Scientist: The target is a bacterial acylphosphatase: MISAHILLGGIVQGVGFRWFVRREADRLGLTGTVKNLADGSVEIHVEGEREVIDDFVELLKVGNGFSRVDSCRLNLSDDLRGYKEFKILLTGY

The starting binder is a nanobody, numbered sequentially along its chain: EVQLVESGGGVVQPGGSLRLSCVASRIDISSSAMAWYRQTPGNQRDWLATITRSGRIFYADSVKGRFTVSRDNAKNTVYLQMNSLRPEDTALYYCRDVNNNYWGQGTLVTVSS

Computed backbone of the complex, before any changes:
């Protein structure tokens, strides 16, 4: 169990991407959050096994057919928040 | 320079099979997800299948049960086995190194009687 902080840039807002992220996280048994940031990027906090998180990032880079990921920043940590599910955070961009 | 080279395309009758190969050079695909796409004239590339570096496999609904992706890291190669081919599978087929965003030139598959 590790945590990851992921920042994705490109065409990732307004294209159904946050719902795609949640669906992939749920499929892989990952917990955490996703939200849009004001600068147009998407921020993800996710917890799970390292191998599964690596697969998750790869799937996000493939995208949903409407998104384009141009940049990805990934920071890993052993510091767990203890998320119980994967949620879309709906408070602003 | 990095190259992905697809091969194995050709003309086949409906119901037939083909096996595509994608050979990578000057990168090591063992650290990447590899994916297959196809494209018809005037359309965007359609995603078909992904094999992650850990070996998890995902398919588009349109090819599930007919296509099988696999990889041989020792040969730096990814494969697409295509069975039960249909005329609508006619397209230019591309492989992609997802992590590094490299694309091959494509191999043409024509399904026609």
């Amino acid at each position: 169990m590790i945590s990851a902080h992921i920042l994705l840039g490109g065409i990732v807002q307004g294209v159904g991407f946050r719902w795609f992220v949640r669906r992939e996280a749920d499929r892989l048994g990952l917990t955490g959050t996703v939200k849009n940031l004001a600068d147009g990027s998407v921020e993800i906090h996710v917890e799970g096994e390292r191998e599964v998180i690596d697969d998750f990032v790869e799937l996000l880079k493939v995208g949903n057919g409407f998104s384009r990921v141009d940049s990805c920043r990934l920071n890993l940590s052993d510091d767990l928040r203890g998320y119980k599910e994967f949620k879309i955070l709906l408070t602003g961009y | 320079e990095v190259q992905l080279v697809e091969s194995g395309g050709g003309v086949v009758q409906p119901g037939g099979s083909l096996r595509l190969s994608c050979v990578a050079s000057r990168i090591d695909i063992s650290s990447s997800a590899m994916a297959w796409y196809r494209q018809t004239p005037g359309n965007q590339r359609d995603w078909l299948a992904t094999i992650t570096r850990s070996g998890r496999i995902f398919y588009a609904d349109s090819v599930k049960g007919r296509f099988t992706v696999s990889r041989d890291n020792a040969k730096n190669t990814v494969y697409l086995q295509m069975n039960s081919l249909r005329p609508e599978d006619t397209a230019l087929y591309y492989c992609r190194d997802v992590n590094n965003n490299y694309w091959g030139q494509g191999t043409l598959v024509t399904v026609s009687s």

Where do they meet?

Colleague: Mostly on a helical surface of the target, where acidic Glu51, Asp54, Asp55 and Glu58 lie near hydrophobic Leu28, Leu59 and Val62. The binder's CDR2 loop supplies most contacts, helped by CDR1, CDR3 and framework Trp47. Every structure and change in binding here is predicted, not measured. Each mutant of the binder is compared with the parent sequence, the best design up to that point.

Scientist: Does a mutant with Ser32Tyr in CDR1, plus Thr50Ala and Phe58Tyr in CDR2, hold the target more tightly?

Colleague: Seemingly not; its predicted grip loosens greatly. In the parent sequence, Ser32 grazes target Glu58, Thr50 grazes target Leu59 and Val62, and Phe58 rests against target Arg27 and Leu59. The mutant has no reliable placement, so no single mutation can be blamed.

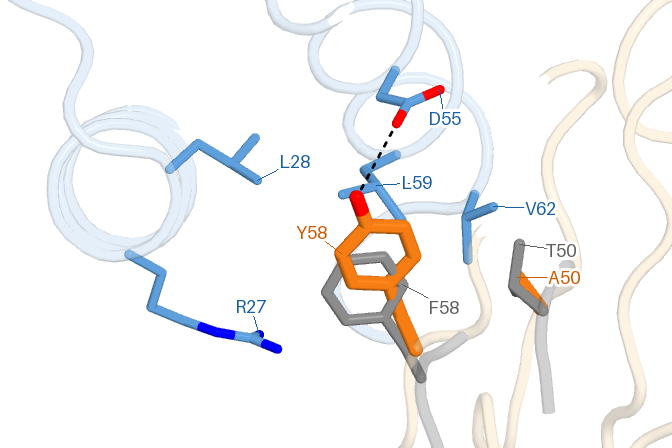
Phe58Tyr and Thr50Ala near target Arg27, Leu59 and Val62, with old side chains gray, new ones orange and target residues blue. Each close-up shows one of several predicted models, with close polar atoms joined by dashes; the description keeps to bonds found in a majority of the models.

Scientist: Is weaker binding predicted for Arg56Tyr and Phe58Ile, with Asn99Ile in CDR3?

Colleague: No; better binding is predicted. Position 56 trades a salt bridge to target Asp55 for contact with target Leu59, while keeping target Leu28. Ile58 stays on target Leu59 and reaches Phe20 instead of Arg27. Ile99 loses asparagine's hydrogen bond to target Glu58, and binder Trp47 gains target Asn64 and Gly65. Better coverage of the hydrophobic patch may explain the gain, though the credit is shared. All three mutations enter the parent sequence.

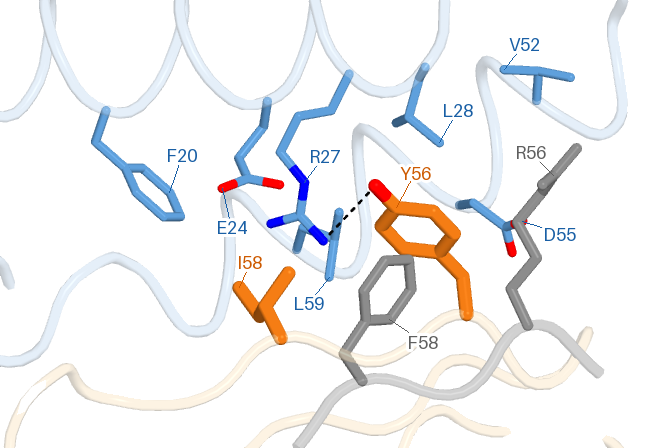
Arg56Tyr and Phe58Ile beside target Phe20, Leu28, Asp55 and Leu59.

Scientist: What's the binding verdict on Ser54Tyr in CDR2, with Arg96Trp and Val98Glu in CDR3?

Colleague: Unfavorable: much weaker predicted binding. Ser54 normally hydrogen-bonds to target Asp55, Val98 touches target Val62, and Arg96 has no lasting partner. Another carboxylate might be unwelcome near this acidic surface, but the mutant's position is too uncertain to tell.

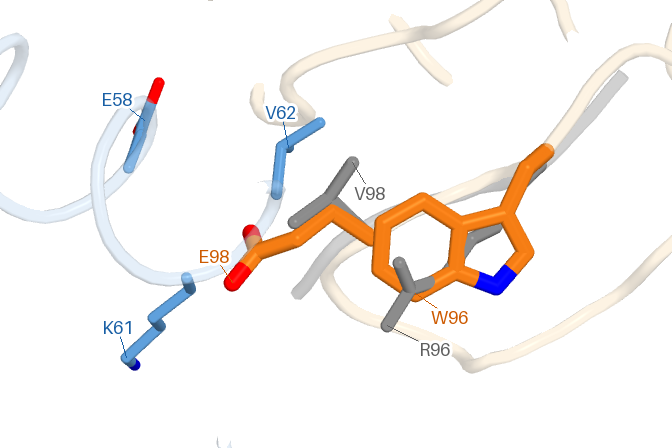
Val98Glu and Arg96Trp near target Glu58, Lys61 and Val62.

Scientist: Does Ile58Lys tighten the hold?

Colleague: Seemingly not; the modelled grip loosens. Lysine forms a salt bridge with target Glu24, but leaves target Phe20 and Leu59 and lies against the similarly charged Arg27. Binder Trp47 also loses target Asn64 and Gly65. The ion pair apparently fails to repay the lost packing and nearby repulsion.

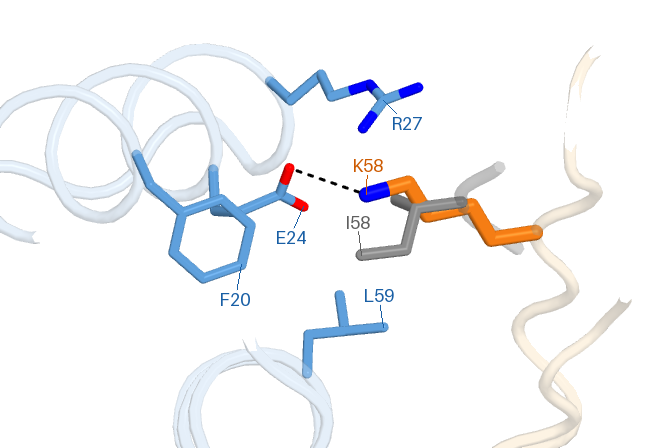
Ile58Lys among target Phe20, Glu24, Arg27 and Leu59.

Scientist: Would one expect Tyr56Trp to bind less well than the parent sequence?

Colleague: Yes, far weaker binding is expected. Tyrosine touches both target Leu28 and Leu59, whereas tryptophan keeps only Leu28. The larger ring system probably fits this spot poorly.

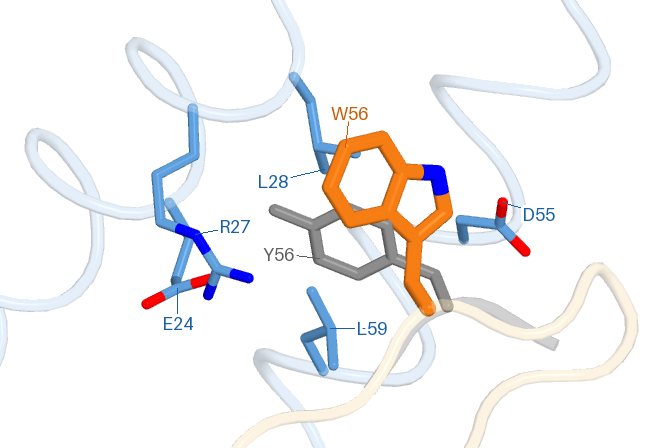
Tyr56Trp beside target Leu28 and Leu59.

Scientist: And the verdict on Tyr56Leu?

Colleague: Unfavorable, with a large predicted loss. Leucine keeps target Leu28 but meets Asp55 instead of Leu59. Binder Trp47 loses target Asn64 and Gly65, and binder Thr50 loses target Val62. Being hydrophobic seems insufficient here; shape and reach probably matter too.

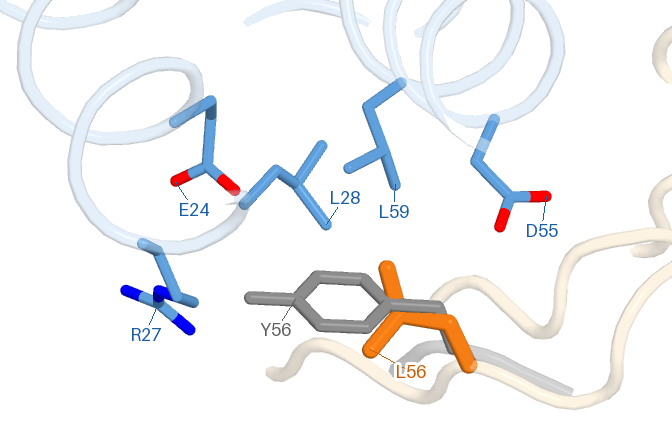
Tyr56Leu near target Leu28, Asp55 and Leu59.

Scientist: Does Tyr56Arg, which restores the starting residue, hold on more tightly?

Colleague: Seemingly not; the computed grip is far looser. The ring spanning the target's two leucines is gone, and no dependable binding arrangement emerges. Arginine is accommodated in the starting design, so its effect seems to depend on the other mutations, with tyrosine important alongside Ile58 and Ile99.

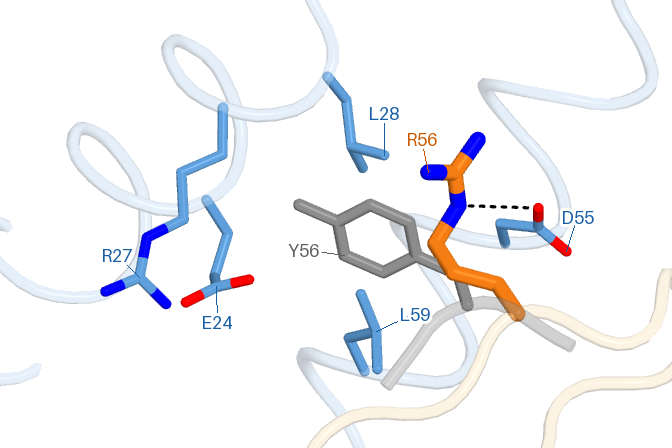
Tyr56Arg near target Leu28, Asp55 and Leu59.

Scientist: Would one expect Ser54Arg to weaken binding?

Colleague: No; stronger binding is predicted. Serine's hydrogen bond to target Asp55 gives way to a longer side chain lying against target Glu51 and Asp55. The added reach and positive charge plausibly suit this acidic edge in the present setting. Arg54 joins the parent sequence.

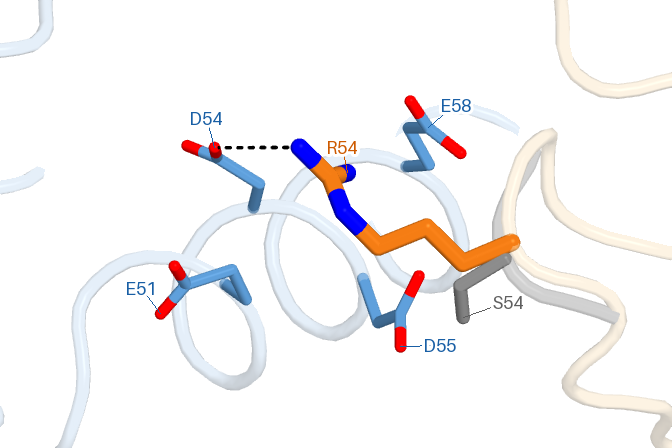
Ser54Arg beside target Glu51, Asp54, Asp55 and Glu58.

Scientist: What's the verdict on Tyr56Arg with Arg54 in place?

Colleague: Unfavorable again: far weaker predicted binding. Tyrosine's packing against target Leu28 and Leu59 is removed, and the model cannot settle on a complex. The new arginine nearby offers no apparent rescue.

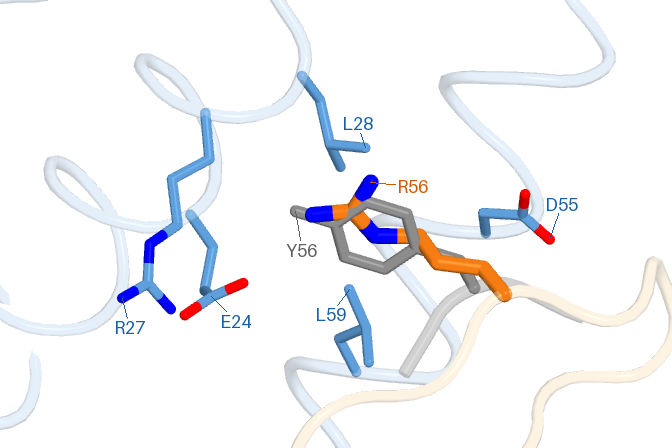
Tyr56Arg with target Glu24, Leu28, Asp55 and Leu59.

Scientist: Does combining Ala35Ser in CDR1 with Thr52Ala and Tyr56Asn in CDR2 give a firmer hold?

Colleague: Seemingly not; the predicted hold is much weaker. Ala35 only brushes target Val62, but Thr52 hydrogen-bonds to target Asp55 and nestles against Glu58 and Leu59. Removing its hydroxyl along with the Tyr56 ring probably costs too much, although there is no trustworthy structure to separate the effects.

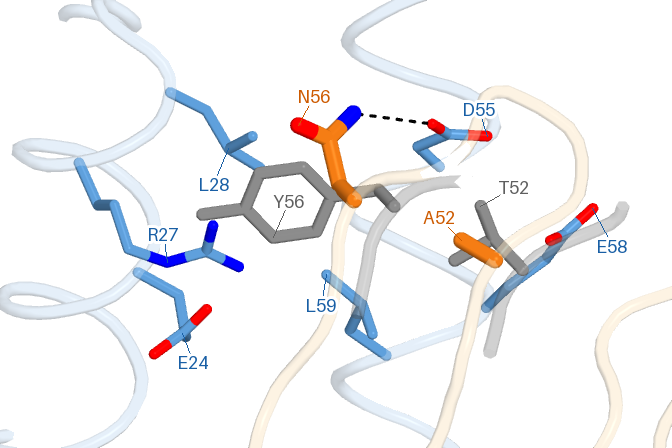
Tyr56Asn and Thr52Ala near target Leu28, Asp55, Glu58 and Leu59.

Scientist: Would one expect Thr52Lys alone to bind less well?

Colleague: Yes, much weaker binding is expected, and the mutant finds no convincing position. A positive charge might look attractive near target Asp55 and Glu58, but threonine is already tucked against both and against target Leu59. Lysine is probably too long for that space and cannot reproduce the hydroxyl's short-range bond.

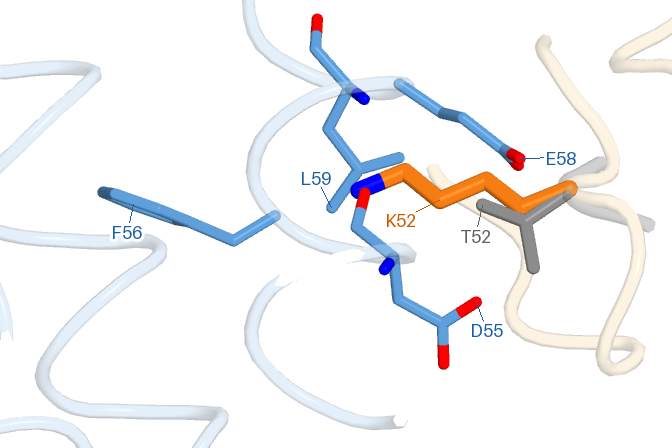
Thr52Lys, laid onto the parent sequence's pose, near target Asp55, Glu58 and Leu59.

Scientist: What's the binding verdict on Ala33Gly, in CDR1?

Colleague: Favorable: much stronger predicted binding. Alanine leans on target Glu58, whereas glycine hydrogen-bonds to it through its backbone. Elsewhere, binder Tyr56 gains a hydrogen bond to target Glu24, binder Ala35 settles against target Val62, and binder Lys64 is no longer close to the like-charged target Arg27. Dropping a methyl group may let the whole interface seat better. The parent sequence now includes Gly33.

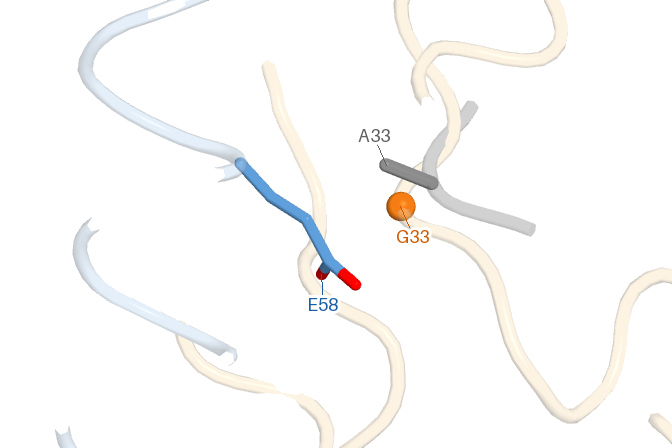
Ala33Gly beside target Glu58.

Scientist: Does Arg53Asn, in CDR2, grip more tightly?

Colleague: Seemingly not; the predicted grip slackens sharply. Asparagine keeps the backbone hydrogen bond to target Glu58, but loses arginine's packing and salt bridges with target Asp54 and Glu58. Binder Tyr56 also loses its bond to target Glu24. A short, neutral side chain apparently cannot replace one that spans both carboxylates.

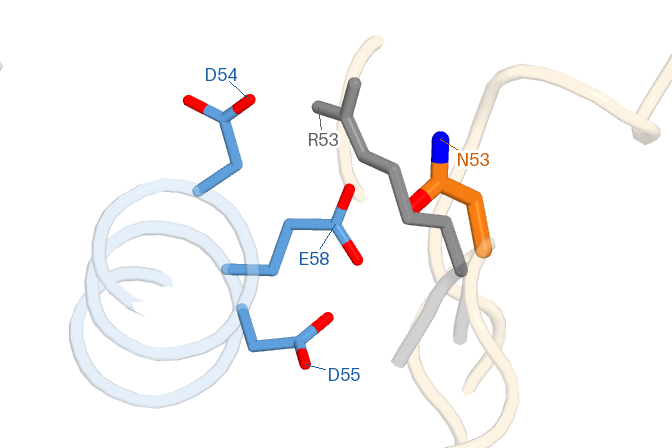
Arg53Asn near target Asp54, Asp55 and Glu58.

Scientist: Is poorer binding expected from Arg54Ile, Tyr56Lys and Arg96Lys together?

Colleague: Yes, far poorer binding is predicted. By now Arg54 makes a salt bridge with target Asp55 and a hydrogen bond to the backbone of target Glu51, neither possible for an isoleucine side chain. The Tyr56 ring goes too, while Arg96 only skims target Lys61 and Val62. With no credible complex, the individual costs remain unknown.

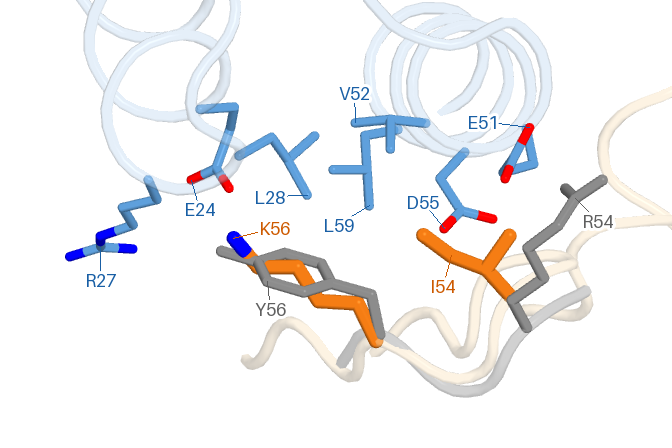
Tyr56Lys and Arg54Ile, laid onto the parent sequence's pose, near target Leu28, Glu51, Asp55 and Leu59.

Scientist: How about the verdict on Ser31Leu in CDR1, with Arg54Gln and Ile58Tyr?

Colleague: Unfavorable: a large computed drop in binding, with the docking left uncertain. Ser31 hardly reaches target Glu58. Glutamine removes the charge facing target Asp55, and tyrosine puts a larger, partly polar ring where isoleucine fits against target Phe20 and Leu59. Any of the three could contribute.

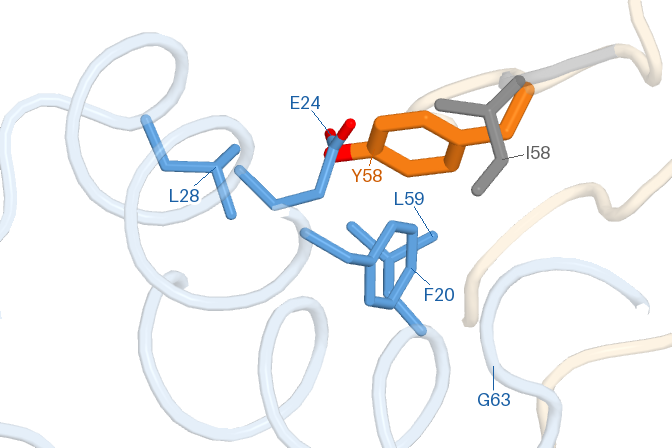
Ile58Tyr, laid onto the parent sequence's pose, near target Phe20, Glu24 and Leu59.

Scientist: Does the mutant with Arg53Lys, Tyr56Phe and Arg96Ser hold on better?

Colleague: Seemingly not; its modelled hold is far weaker. Lys53 still touches target Glu58 and keeps the backbone bond, but neither salt bridge survives. Phe56 covers both target leucines yet lacks the hydroxyl for target Glu24, and Ser96 has no steady partner. This suggests that charge and ring shape alone are insufficient, though the mutations cannot be judged separately.

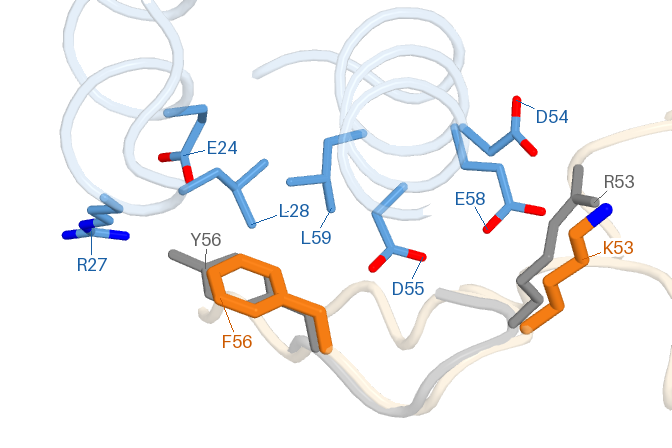
Tyr56Phe and Arg53Lys near target Glu24, Leu28, Asp54, Glu58 and Leu59.

Scientist: Would one expect Ser31Lys, Tyr56Glu and Ile58Val to reduce binding?

Colleague: Yes, a steep reduction is expected. Glu56 forms a salt bridge with target Arg27 and keeps Leu28, but loses Leu59 and the Glu24 bond, and sits near the negative Asp55. Val58 keeps target Leu59 but loses Phe20, while Lys31, like serine, only grazes target Glu58. Thinner packing and repulsion probably outweigh the new ion pair.

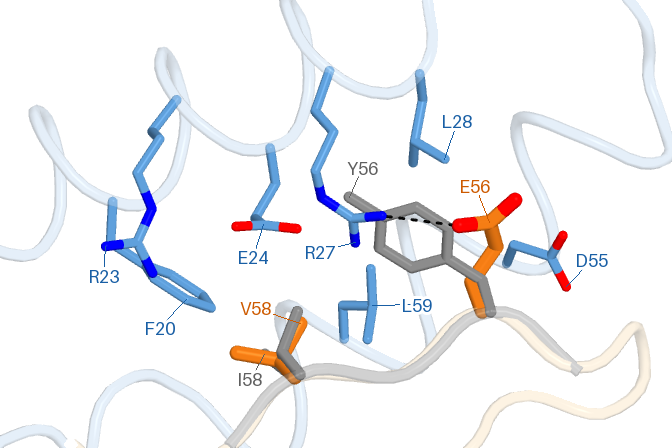
Tyr56Glu and Ile58Val near target Phe20, Arg27, Leu28, Asp55 and Leu59.

Scientist: What's the binding verdict on Arg54Ser?

Colleague: Indifferent: no real change is predicted. Serine gives up the contacts with target Glu51 and the salt bridge with target Asp55, but hydrogen-bonds to Asp55, including through the backbone. That may compensate, although the contacts don't establish why arginine's earlier advantage fades once Gly33 is present. The parent sequence keeps Arg54.

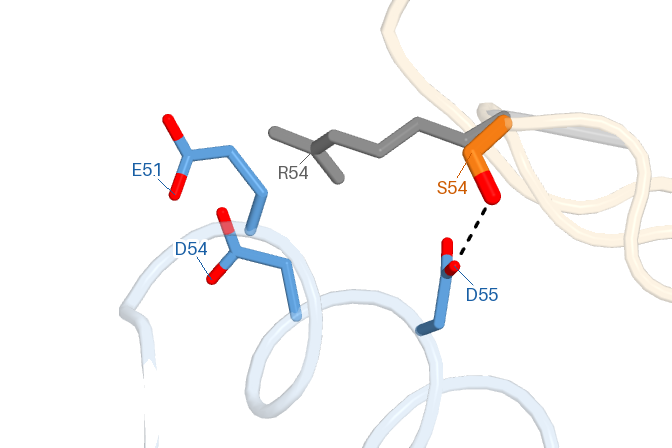
Arg54Ser beside target Glu51, Asp54 and Asp55.

Scientist: Does a mutant with Thr52Ile, Tyr56Lys and Ile99Leu hold the target more tightly?

Colleague: Seemingly not; predicted binding falls a long way, and no clear bound arrangement appears. Ile52 lacks the hydroxyl for target Asp55, Lys56 lacks the ring for target Leu28 and Leu59, and Leu99 reshapes a side chain resting on target Glu58. The first two look the likelier causes, but neither is isolated here.

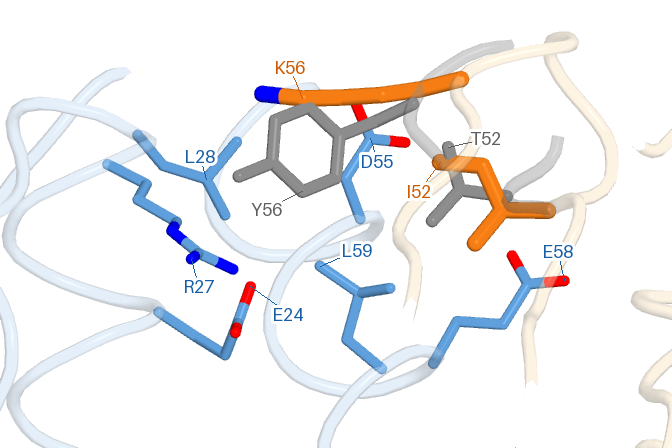
Thr52Ile and Tyr56Lys near target Glu24, Leu28, Asp55 and Leu59.

Scientist: Which design comes out best overall?

Colleague: The one carrying Ala33Gly, Ser54Arg, Arg56Tyr, Phe58Ile and Asn99Ile. It is predicted to bind far better than the starting nanobody, with a confidently modelled interface.

Its sequence is: EVQLVESGGGVVQPGGSLRLSCVASRIDISSSGMAWYRQTPGNQRDWLATITRRGYIIYADSVKGRFTVSRDNAKNTVYLQMNSLRPEDTALYYCRDVINNYWGQGTLVTVSS

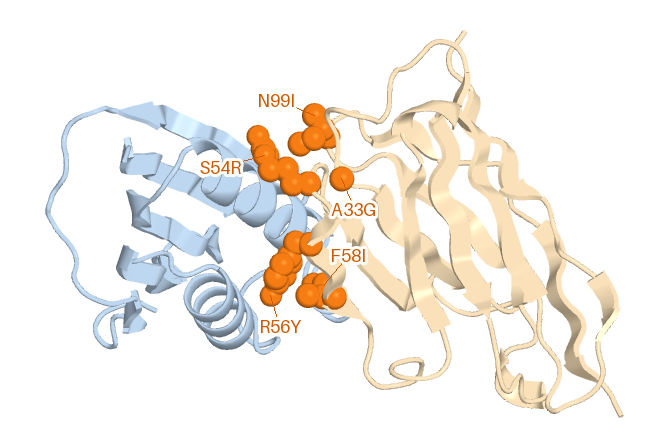
The whole final complex, with the target pale blue, the binder pale orange and side chains that differ from the start as orange spheres.

Scientist: So what does this target want from a binder?

Colleague: The predictions favor close coverage of its hydrophobic patch and well-placed partners for the surrounding acids. On the patch, they favor tyrosine at binder position 56, spanning target Leu28 and Leu59 and hydrogen-bonding to Glu24, and a nonpolar residue such as isoleucine at 58, against target Phe20 and Leu59. Binder Ala35, Trp47, Thr50 and Val98 gather around target Val62.

Along the acidic stretch, they favor arginine at binder position 53 for target Asp54 and Glu58, a compact threonine at 52 for target Asp55, and glycine at 33, whose backbone can reach target Glu58. Binder position 54 is more forgiving, with arginine and serine about equal in the final setting.

The changes to avoid are replacing binder Tyr56, putting a long side chain at 52, and removing the arginine at 53. Trading hydrophobic packing at 56 or 58 for a salt bridge is also disfavored, especially when the new charge lands beside a like charge on the target.